# Shaping a minibinder for the nitrite reductase small subunit

The binder covers a surface of strands, loops and a little helix on the small subunit of bacterial nitrite reductase (NAD(P)H). Leucine, valine, proline and tyrosine form a largely hydrophobic patch there, bordered by acidic and basic side chains. All structures and binding outcomes here are computed, and none has been checked by experiment.

Target sequence: MERLIKVGNCQDIPQGEGRRYFLNGEAVGVFNLGNKIFAISNLCPHLGGPLSDGLILGEEVVCPLHYRKVNLKTGCVKNEYEKVRTYEVVLKNGEIYLKS

Starting binder, 93 residues: QNIIFGEKGAGKYNVTAMVDALGNVPRSTKRELFRVYYEKVERRNSQGEIDKEDLSPEEVLEILKELLNDPRLSPASRRLVRRMIRELERELQ

The predicted pose of the binder on its target:
């Protein structure tokens, strides 16, 4: 049985924004697109840019360091073979849980 | 801790790193600045004027100065940009 770990409340993440949380010592970015919430590793694979500070465009986030685009659903970096880990998100009464 | 902005620049010249180093900048102001700044970077990059992954401090400064002419910036963002320009010019002397 996979563990559900509460990381925050969806009211803390305005639509169109991301926030950084920690899961077992790893930084995780949680992104609220309004109709869906995505969670990915917060470190851009290029040089570790903080994806939670990035600009959400569609279902991608633009890393603030070198503007690499990371797909929030798949973790894939556009035009690169690199990927970031994705996390399954469970919402319960407005609370955000990640499957570890 | 420095964030590398490619071979041309140092990490402290990245606009997100500069905003973070100044401290006490509201998140909404940081978001607004990045959105408008990224539009300028992307436009120049798509036109072959710069390499967005390897900006020089001089190129960052030029883009920041363009932001002062963008009517979409709030007064708070405009004050932040002016402060960032001053910091960068001092470093480049």
């Amino acid at each position: 049985m996979e563990r559900l770990i509460k990381v925050g409340n969806c009211q803390d993440i305005p639509q169109g924004e991301g926030r950084r949380y920690f899961l077992n010592g790893e930084a995780v970015g949680v992104f609220n697109l309004g109709n869906k919430i995505f969670a990915i590793s917060n470190l851009c694979p290029h040089l570790g840019g903080p994806l939670s500070d990035g600009l959400i465009l569609g279902e991608e986030v633009v890393c603030p360091l070198h503007y690499r685009k990371v797909n929030l659903k798949t973790g894939c970096v556009k035009n690169e073979y690199e990927k970031v880990r994705t996390y399954e998100v469970v919402l319960k009464n407005g609370e955000i849980y990640l499957k570890s | 801790q420095n964030i590398i902005f490619g071979e041309k620049g140092a990490g402290k010249y990245n606009v997100t790193a500069m905003v973070d180093a100044l401290g006490n900048v509201p998140r909404s102001t940081k978001r607004e600045l990045f959105r408008v700044y990224y539009e300028k970077v992307e436009r120049r990059n798509s036109q072959g004027e710069i390499d967005k992954e390897d900006l020089s401090p001089e190129e960052v400064l030029e883009i920041l100065k363009e932001l002062l002419n963008d009517p979409r910036l709030s007064p708070a963002s405009r004050r932040l940009v002016r402060r960032m320009i001053r910091e960068l010019e001092r470093e480049l002397q």

Each variant is built from and compared with the template, meaning the best design so far.

## F5Q + E53L

Both replacements fall in binder loops. Phe5 has no lasting target contact, while Glu53 rests against the target's His66 and Arg68, forming a salt bridge with the latter. Is this variant predicted to bind worse?

Result: Yes, far worse. It cannot be placed reliably on the target. Leucine cannot form the salt bridge, which may contribute.

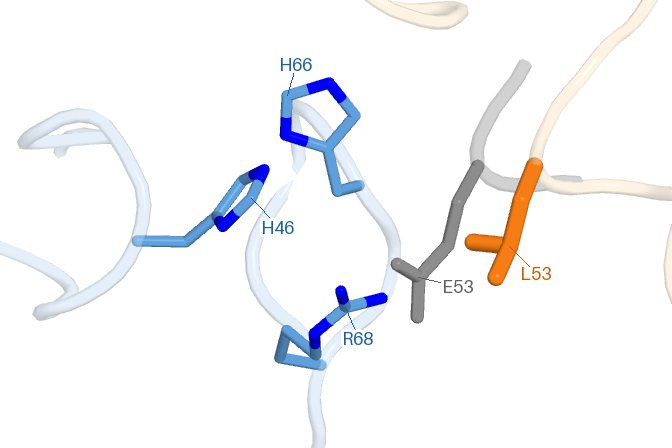
E53L near target His46, His66 and Arg68, with the old side chain gray, the new one orange and target residues blue. Throughout, dashed lines are the polar contacts of just the one model drawn; the description keeps to bonds found in a majority of the models.

## E53K + L55A

Binder Glu53, the partner of target Arg68, reverses its charge. In the same loop, the binder's Leu55, which grazes target Tyr67, shrinks to alanine. Is predicted binding lower or higher afterward?

Result: Much lower. No dependable binding arrangement emerges, possibly because the lysine repels target Arg68.

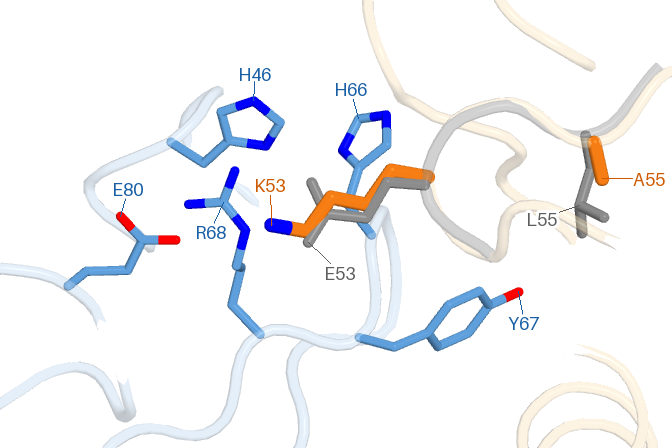
E53K + L55A laid onto the earlier pose, near target His66, Tyr67 and Arg68.

## T16M + A17M + R31L

In binder helix 1, Thr16 touches target Pro64 and Ala17 has no steady partner. Arg31, in helix 2, forms a salt bridge with target Glu17. How does modelled binding shift, if at all?

Result: It shifts upward, and this variant becomes the template. Binder Met16 keeps the proline contact, Met17 reaches target Leu65, and Leu31 lies against target Glu17. Binder Arg27 takes over the salt bridge and hydrogen-bonds to the target's Gly18 backbone, while binder Ile4 meets target Leu47. Added nonpolar contact, with the glutamate still paired, may explain the gain.

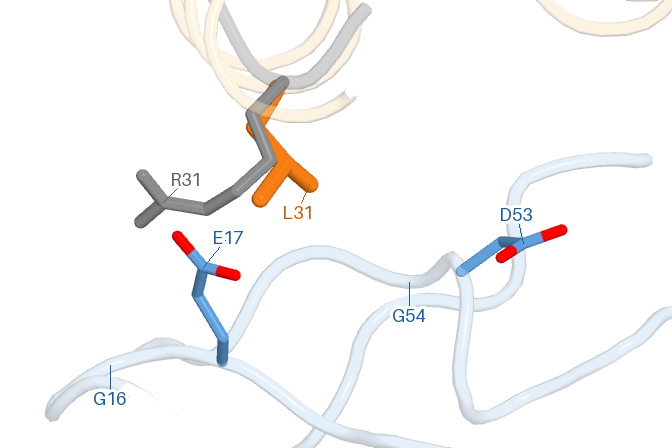
R31L near target Glu17, Asp53 and Gly54.

## A10G + R43E + E91A

The binder's Ala10 (loop), Arg43 (helix 2) and Glu91 (helix 4) all lack steady target contacts. Which direction does predicted affinity move?

Result: Essentially nowhere, and the template stays. The new residues find no partners either. Binder Ile4 leaves target Leu47, suggesting that this contact matters little.

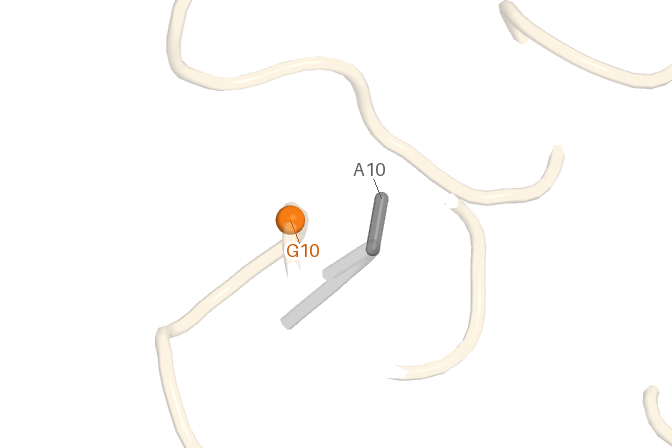
A10G, with no target residue close enough to draw.

## K52Q + E53M

Two binder loop residues lose their charges: Lys52, which leans on target Tyr67, and Glu53, which meets target His66 and Arg68. Does the modelled binder hold on any differently?

Result: Yes, its predicted hold weakens. Gln52 still touches target Tyr67 and Met53 target Arg68, but the salt bridge and histidine contact disappear, as does binder Ile4's packing. Nonpolar contact seems a poor substitute for the charge pair.

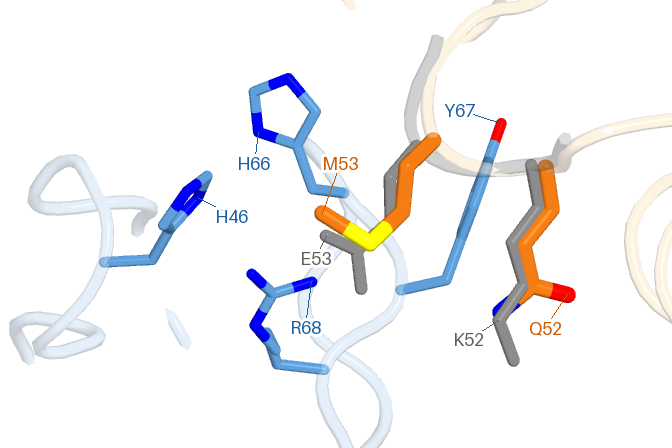
K52Q + E53M near target His66, Tyr67 and Arg68.

## I4L + D20E + E53D

Binder loop residue Ile4 touches target Leu47 and makes a backbone hydrogen bond to target His66. Asp20, in helix 1, sits near the like-charged target Asp53, and binder Glu53 pairs with target Arg68. Is this variant expected to bind worse?

Result: Yes, worse. Leu4 has no steady partner, and Glu20 still faces a negative charge. The binder's new Asp53 keeps the salt bridge but loses its packing, so length may matter alongside charge. Binder Lys30 also loses its bridge to target Asp53, and some added packing elsewhere apparently cannot compensate.

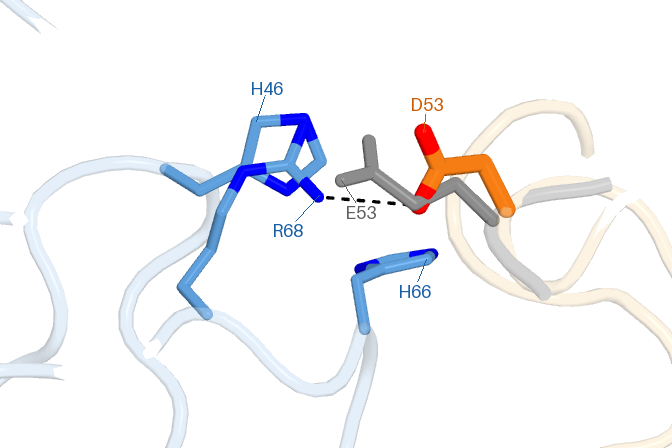
E53D near target His46, His66 and Arg68.

## F34M + V41W + E53R

In binder helix 2, Phe34 covers the target's Gly54, Leu55, Pro64 and Tyr67, and Val41 touches that same tyrosine. Binder Glu53 pairs with target Arg68. Is computed binding lower or higher after these replacements?

Result: Far lower. Met34 reaches only target Leu55 and Pro64, Trp41 stays on the tyrosine, and Arg53 puts positive charge beside target Arg68. Binder Ile4, Lys30 and Lys52 also lose contacts. Reduced coverage and repulsion are both plausible causes.

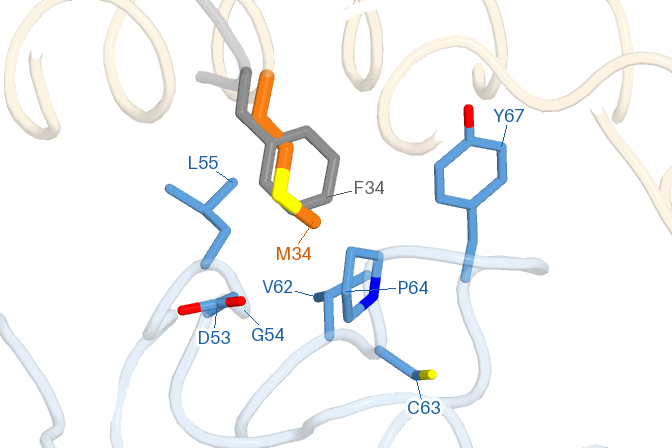
F34M near target Gly54, Leu55, Pro64 and Tyr67.

## K30Y + R35F + Y38A

Along binder helix 2, Lys30 bridges to target Asp53, Arg35 touches target Leu55, and Tyr38 spans target Leu55, Leu57, Val62 and Tyr67. How, if at all, does predicted binding shift?

Result: It shifts sharply downward, leaving the binder's placement uncertain. Removing both a broad aromatic contact and a salt bridge probably costs too much.

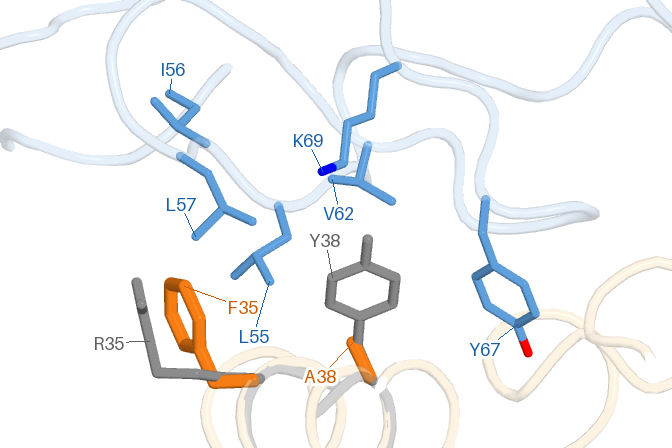
R35F + Y38A laid onto the earlier pose, near target Leu55, Leu57, Val62 and Tyr67.

## A10G + K12F

Neither Ala10, in a binder loop, nor Lys12, in helix 1, touches the target consistently. Which way does predicted affinity move?

Result: Upward, and this variant becomes the template. Gly10 only brushes target Leu65 and His66, and Phe12 skims target Tyr67. However, binder Lys8 gains a backbone hydrogen bond to target His66, and binder Tyr13 now meets target Pro50 and hydrogen-bonds to target Asp53. Binder Asn14 gives up its bonds to the target backbone, and Ile4 its packing. The benefit seems indirect, perhaps from a resettling of this segment.

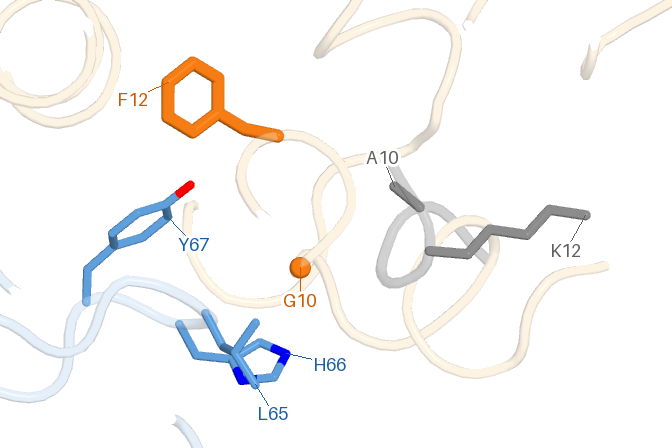
A10G + K12F near target Leu65, His66 and Tyr67, with the old binder laid onto the new pose.

## Y13F + F34Y + E42V

Binder Tyr13, in helix 1, nestles against target Pro50, Asp53, Pro64 and Leu65, hydrogen-bonding to the aspartate. In helix 2, Phe34 covers the hydrophobic patch and Glu42 grazes target Lys69. Does the predicted hold change?

Result: Yes, it weakens greatly, and no reliable complex emerges. Removing a hydroxyl at position 13 probably breaks the hydrogen bond, while adding one at 34 may crowd the patch.

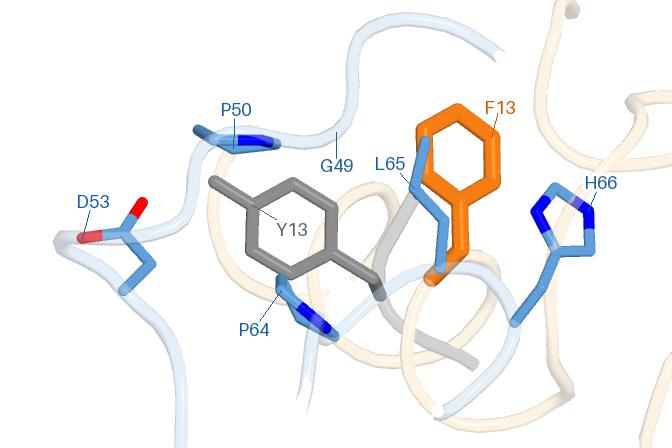
Y13F laid onto the earlier pose, near target Pro50, Asp53, Pro64 and Leu65.

## Y13L + Y37E

Binder Tyr13 gives up the ring that sits by target Pro50 and Asp53. Tyr37, in helix 2, only skims target Tyr67. Is this variant predicted to bind worse?

Result: Yes, worse. Glu37 touches and hydrogen-bonds to target Tyr67, but Leu13 has no steady contact. Binder Asn14 regains its bonds to the target backbone, while binder Lys8 loses its bond. The loss of Tyr13 likely outweighs the gains.

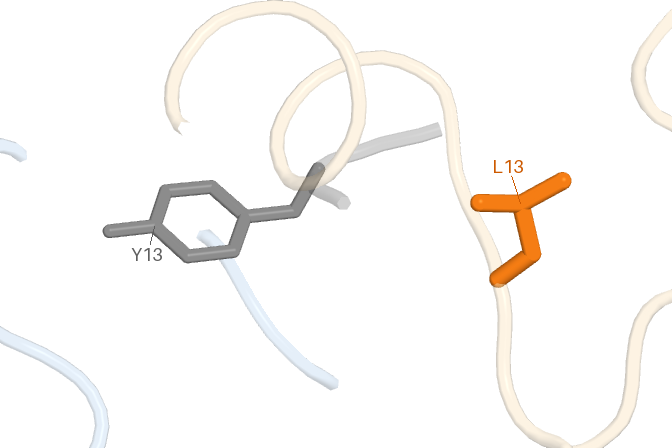
Y13L with the old binder laid onto the new pose and no target residue close enough to draw.

## L31I + Y38L + E42P

In binder helix 2, Leu31 touches target Glu17, Tyr38 spans the hydrophobic patch, and Glu42 brushes target Lys69. Is modelled binding lower or higher afterward?

Result: Much lower. Ile31 keeps its contact, but Leu38 reaches only target Tyr67 and Pro42 has no partner. Binder Glu53 also loses its packing against target Arg68. The missing ring may be responsible, and proline could distort the helix.

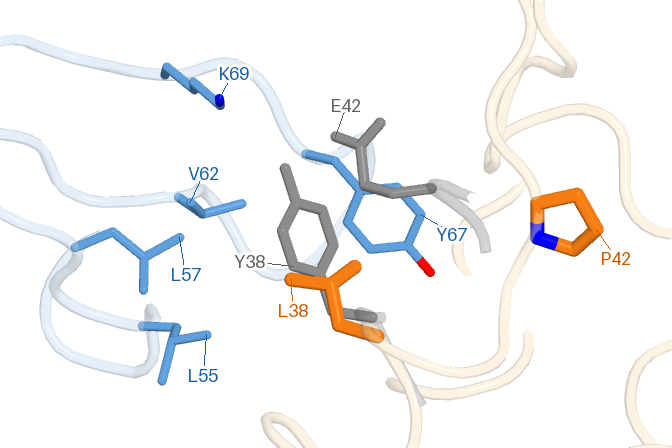
Y38L + E42P near target Leu55, Leu57, Val62, Tyr67 and Lys69.

## M17W + R27E + R35Y

Binder Arg27, in helix 2, hydrogen-bonds to the backbone of target Gly18 and Ser52, lies along target Arg19 and bridges to target Asp53. Binder Met17 grazes that aspartate, and Arg35 touches target Leu55. Does computed binding shift, and how?

Result: It shifts far downward, with no trustworthy placement. Glutamate cannot donate arginine's hydrogen bonds and may repel the aspartate, though the new aromatics could also interfere.

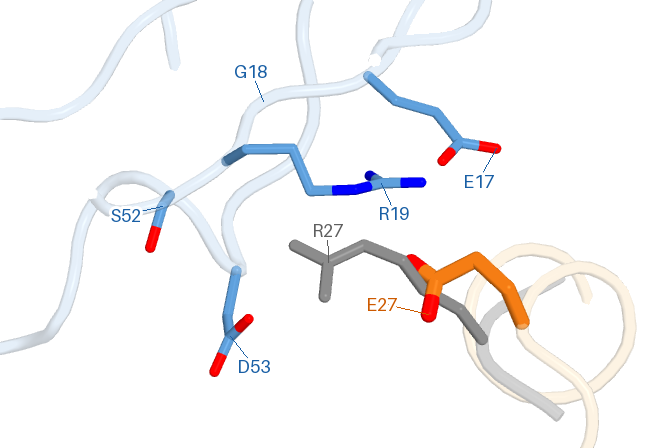
R27E laid onto the earlier pose, near target Gly18, Arg19, Ser52 and Asp53.

## K8P + R27K + F34W

Binder loop residue Lys8 has a backbone hydrogen bond to target His66. Binder Arg27 engages target Gly18, Arg19, Ser52 and Asp53, and binder Phe34 covers the patch. In which direction does predicted affinity move?

Result: Steeply downward. Pro8 and Lys27 keep the polar bonds, though packing against target Arg19 and Arg68 is lost. Trp34 trades target Gly54 for Val62. These modest changes do not readily explain so large a drop.

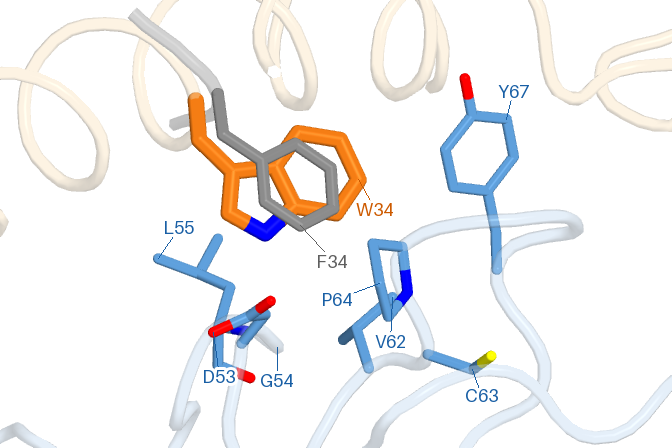
F34W near target Gly54, Leu55, Val62, Pro64 and Tyr67.

## K8F + E42R

Binder Lys8, with its backbone bond to target His66, becomes aromatic. Binder Glu42, just reaching target Lys69, turns positive. Does the modelled binder hold on differently?

Result: Yes, it loses much of its predicted hold. The binder moves, with Phe8 meeting target Phe22 and Arg42 lacking a partner. Binder Lys52 and Glu53 part from target Tyr67 and Arg68. The new aromatic contact may favor a poorer placement.

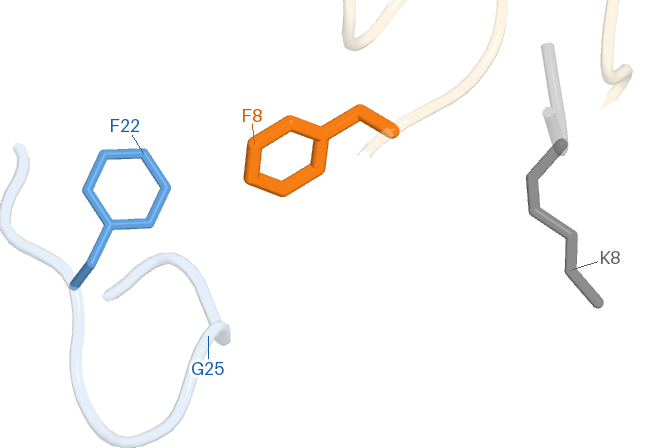
K8F near target Phe22 and Gly25, with the old binder laid onto the new pose.

## Y13V + M17N

In binder helix 1, Tyr13 lies against target Pro50, Pro64 and Leu65 and bonds to target Asp53, which binder Met17 only brushes. Is this variant expected to bind worse?

Result: Yes, worse. Val13 has no steady contact, and Asn17 grazes target Leu65. Binder Asn14 and Met16 regain earlier contacts, but Lys8 loses its bond and Glu53 some packing. As with Y13L, a smaller aliphatic residue seems unable to stand in for tyrosine.

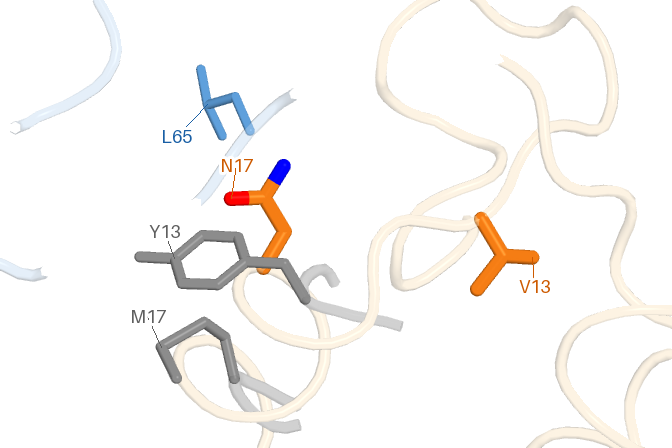
Y13V + M17N near target Leu65, with the old binder laid onto the new pose.

## The final design and the target's preferences

The best design carries A10G + K12F + T16M + A17M + R31L. It is predicted to bind far better than the start, with a confidently modelled interface.

Final sequence: QNIIFGEKGGGFYNVMMMVDALGNVPRSTKLELFRVYYEKVERRNSQGEIDKEDLSPEEVLEILKELLNDPRLSPASRRLVRRMIRELERELQ

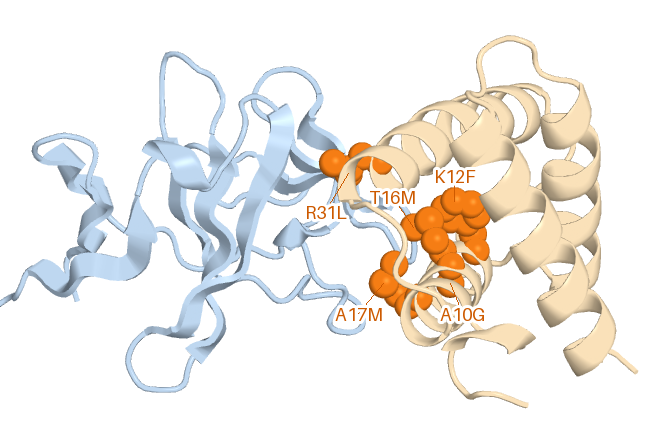
The final complex, with the target pale blue, the binder pale orange and side chains that differ from the start as orange spheres.

The predictions favor an aromatic center, with binder Phe34 and Tyr38 covering the target's Leu55, Leu57, Val62, Pro64 and Tyr67. The binder's Leu31, Arg35, Val41 and Lys52 add supporting contact. Around this center, they favor tyrosine at binder position 13 for packing and a hydrogen bond to target Asp53, and arginine at 27 for that aspartate and the nearby backbone. Binder position 53 does best with glutamate, which is long enough both to pair with target Arg68 and to lie against it. Gly10 with Phe12 appears to help indirectly, as binder Lys8 gains a backbone bond to target His66.

Because replacements come in groups, individual effects remain inferences. Still, the predictions disfavor variants that neutralize, reverse or shorten binder Glu53, replace Tyr13 or Arg27, shrink Tyr38, or alter Phe34 even to another aromatic. Proline within helix 2, and proline or phenylalanine at position 8, also call for caution.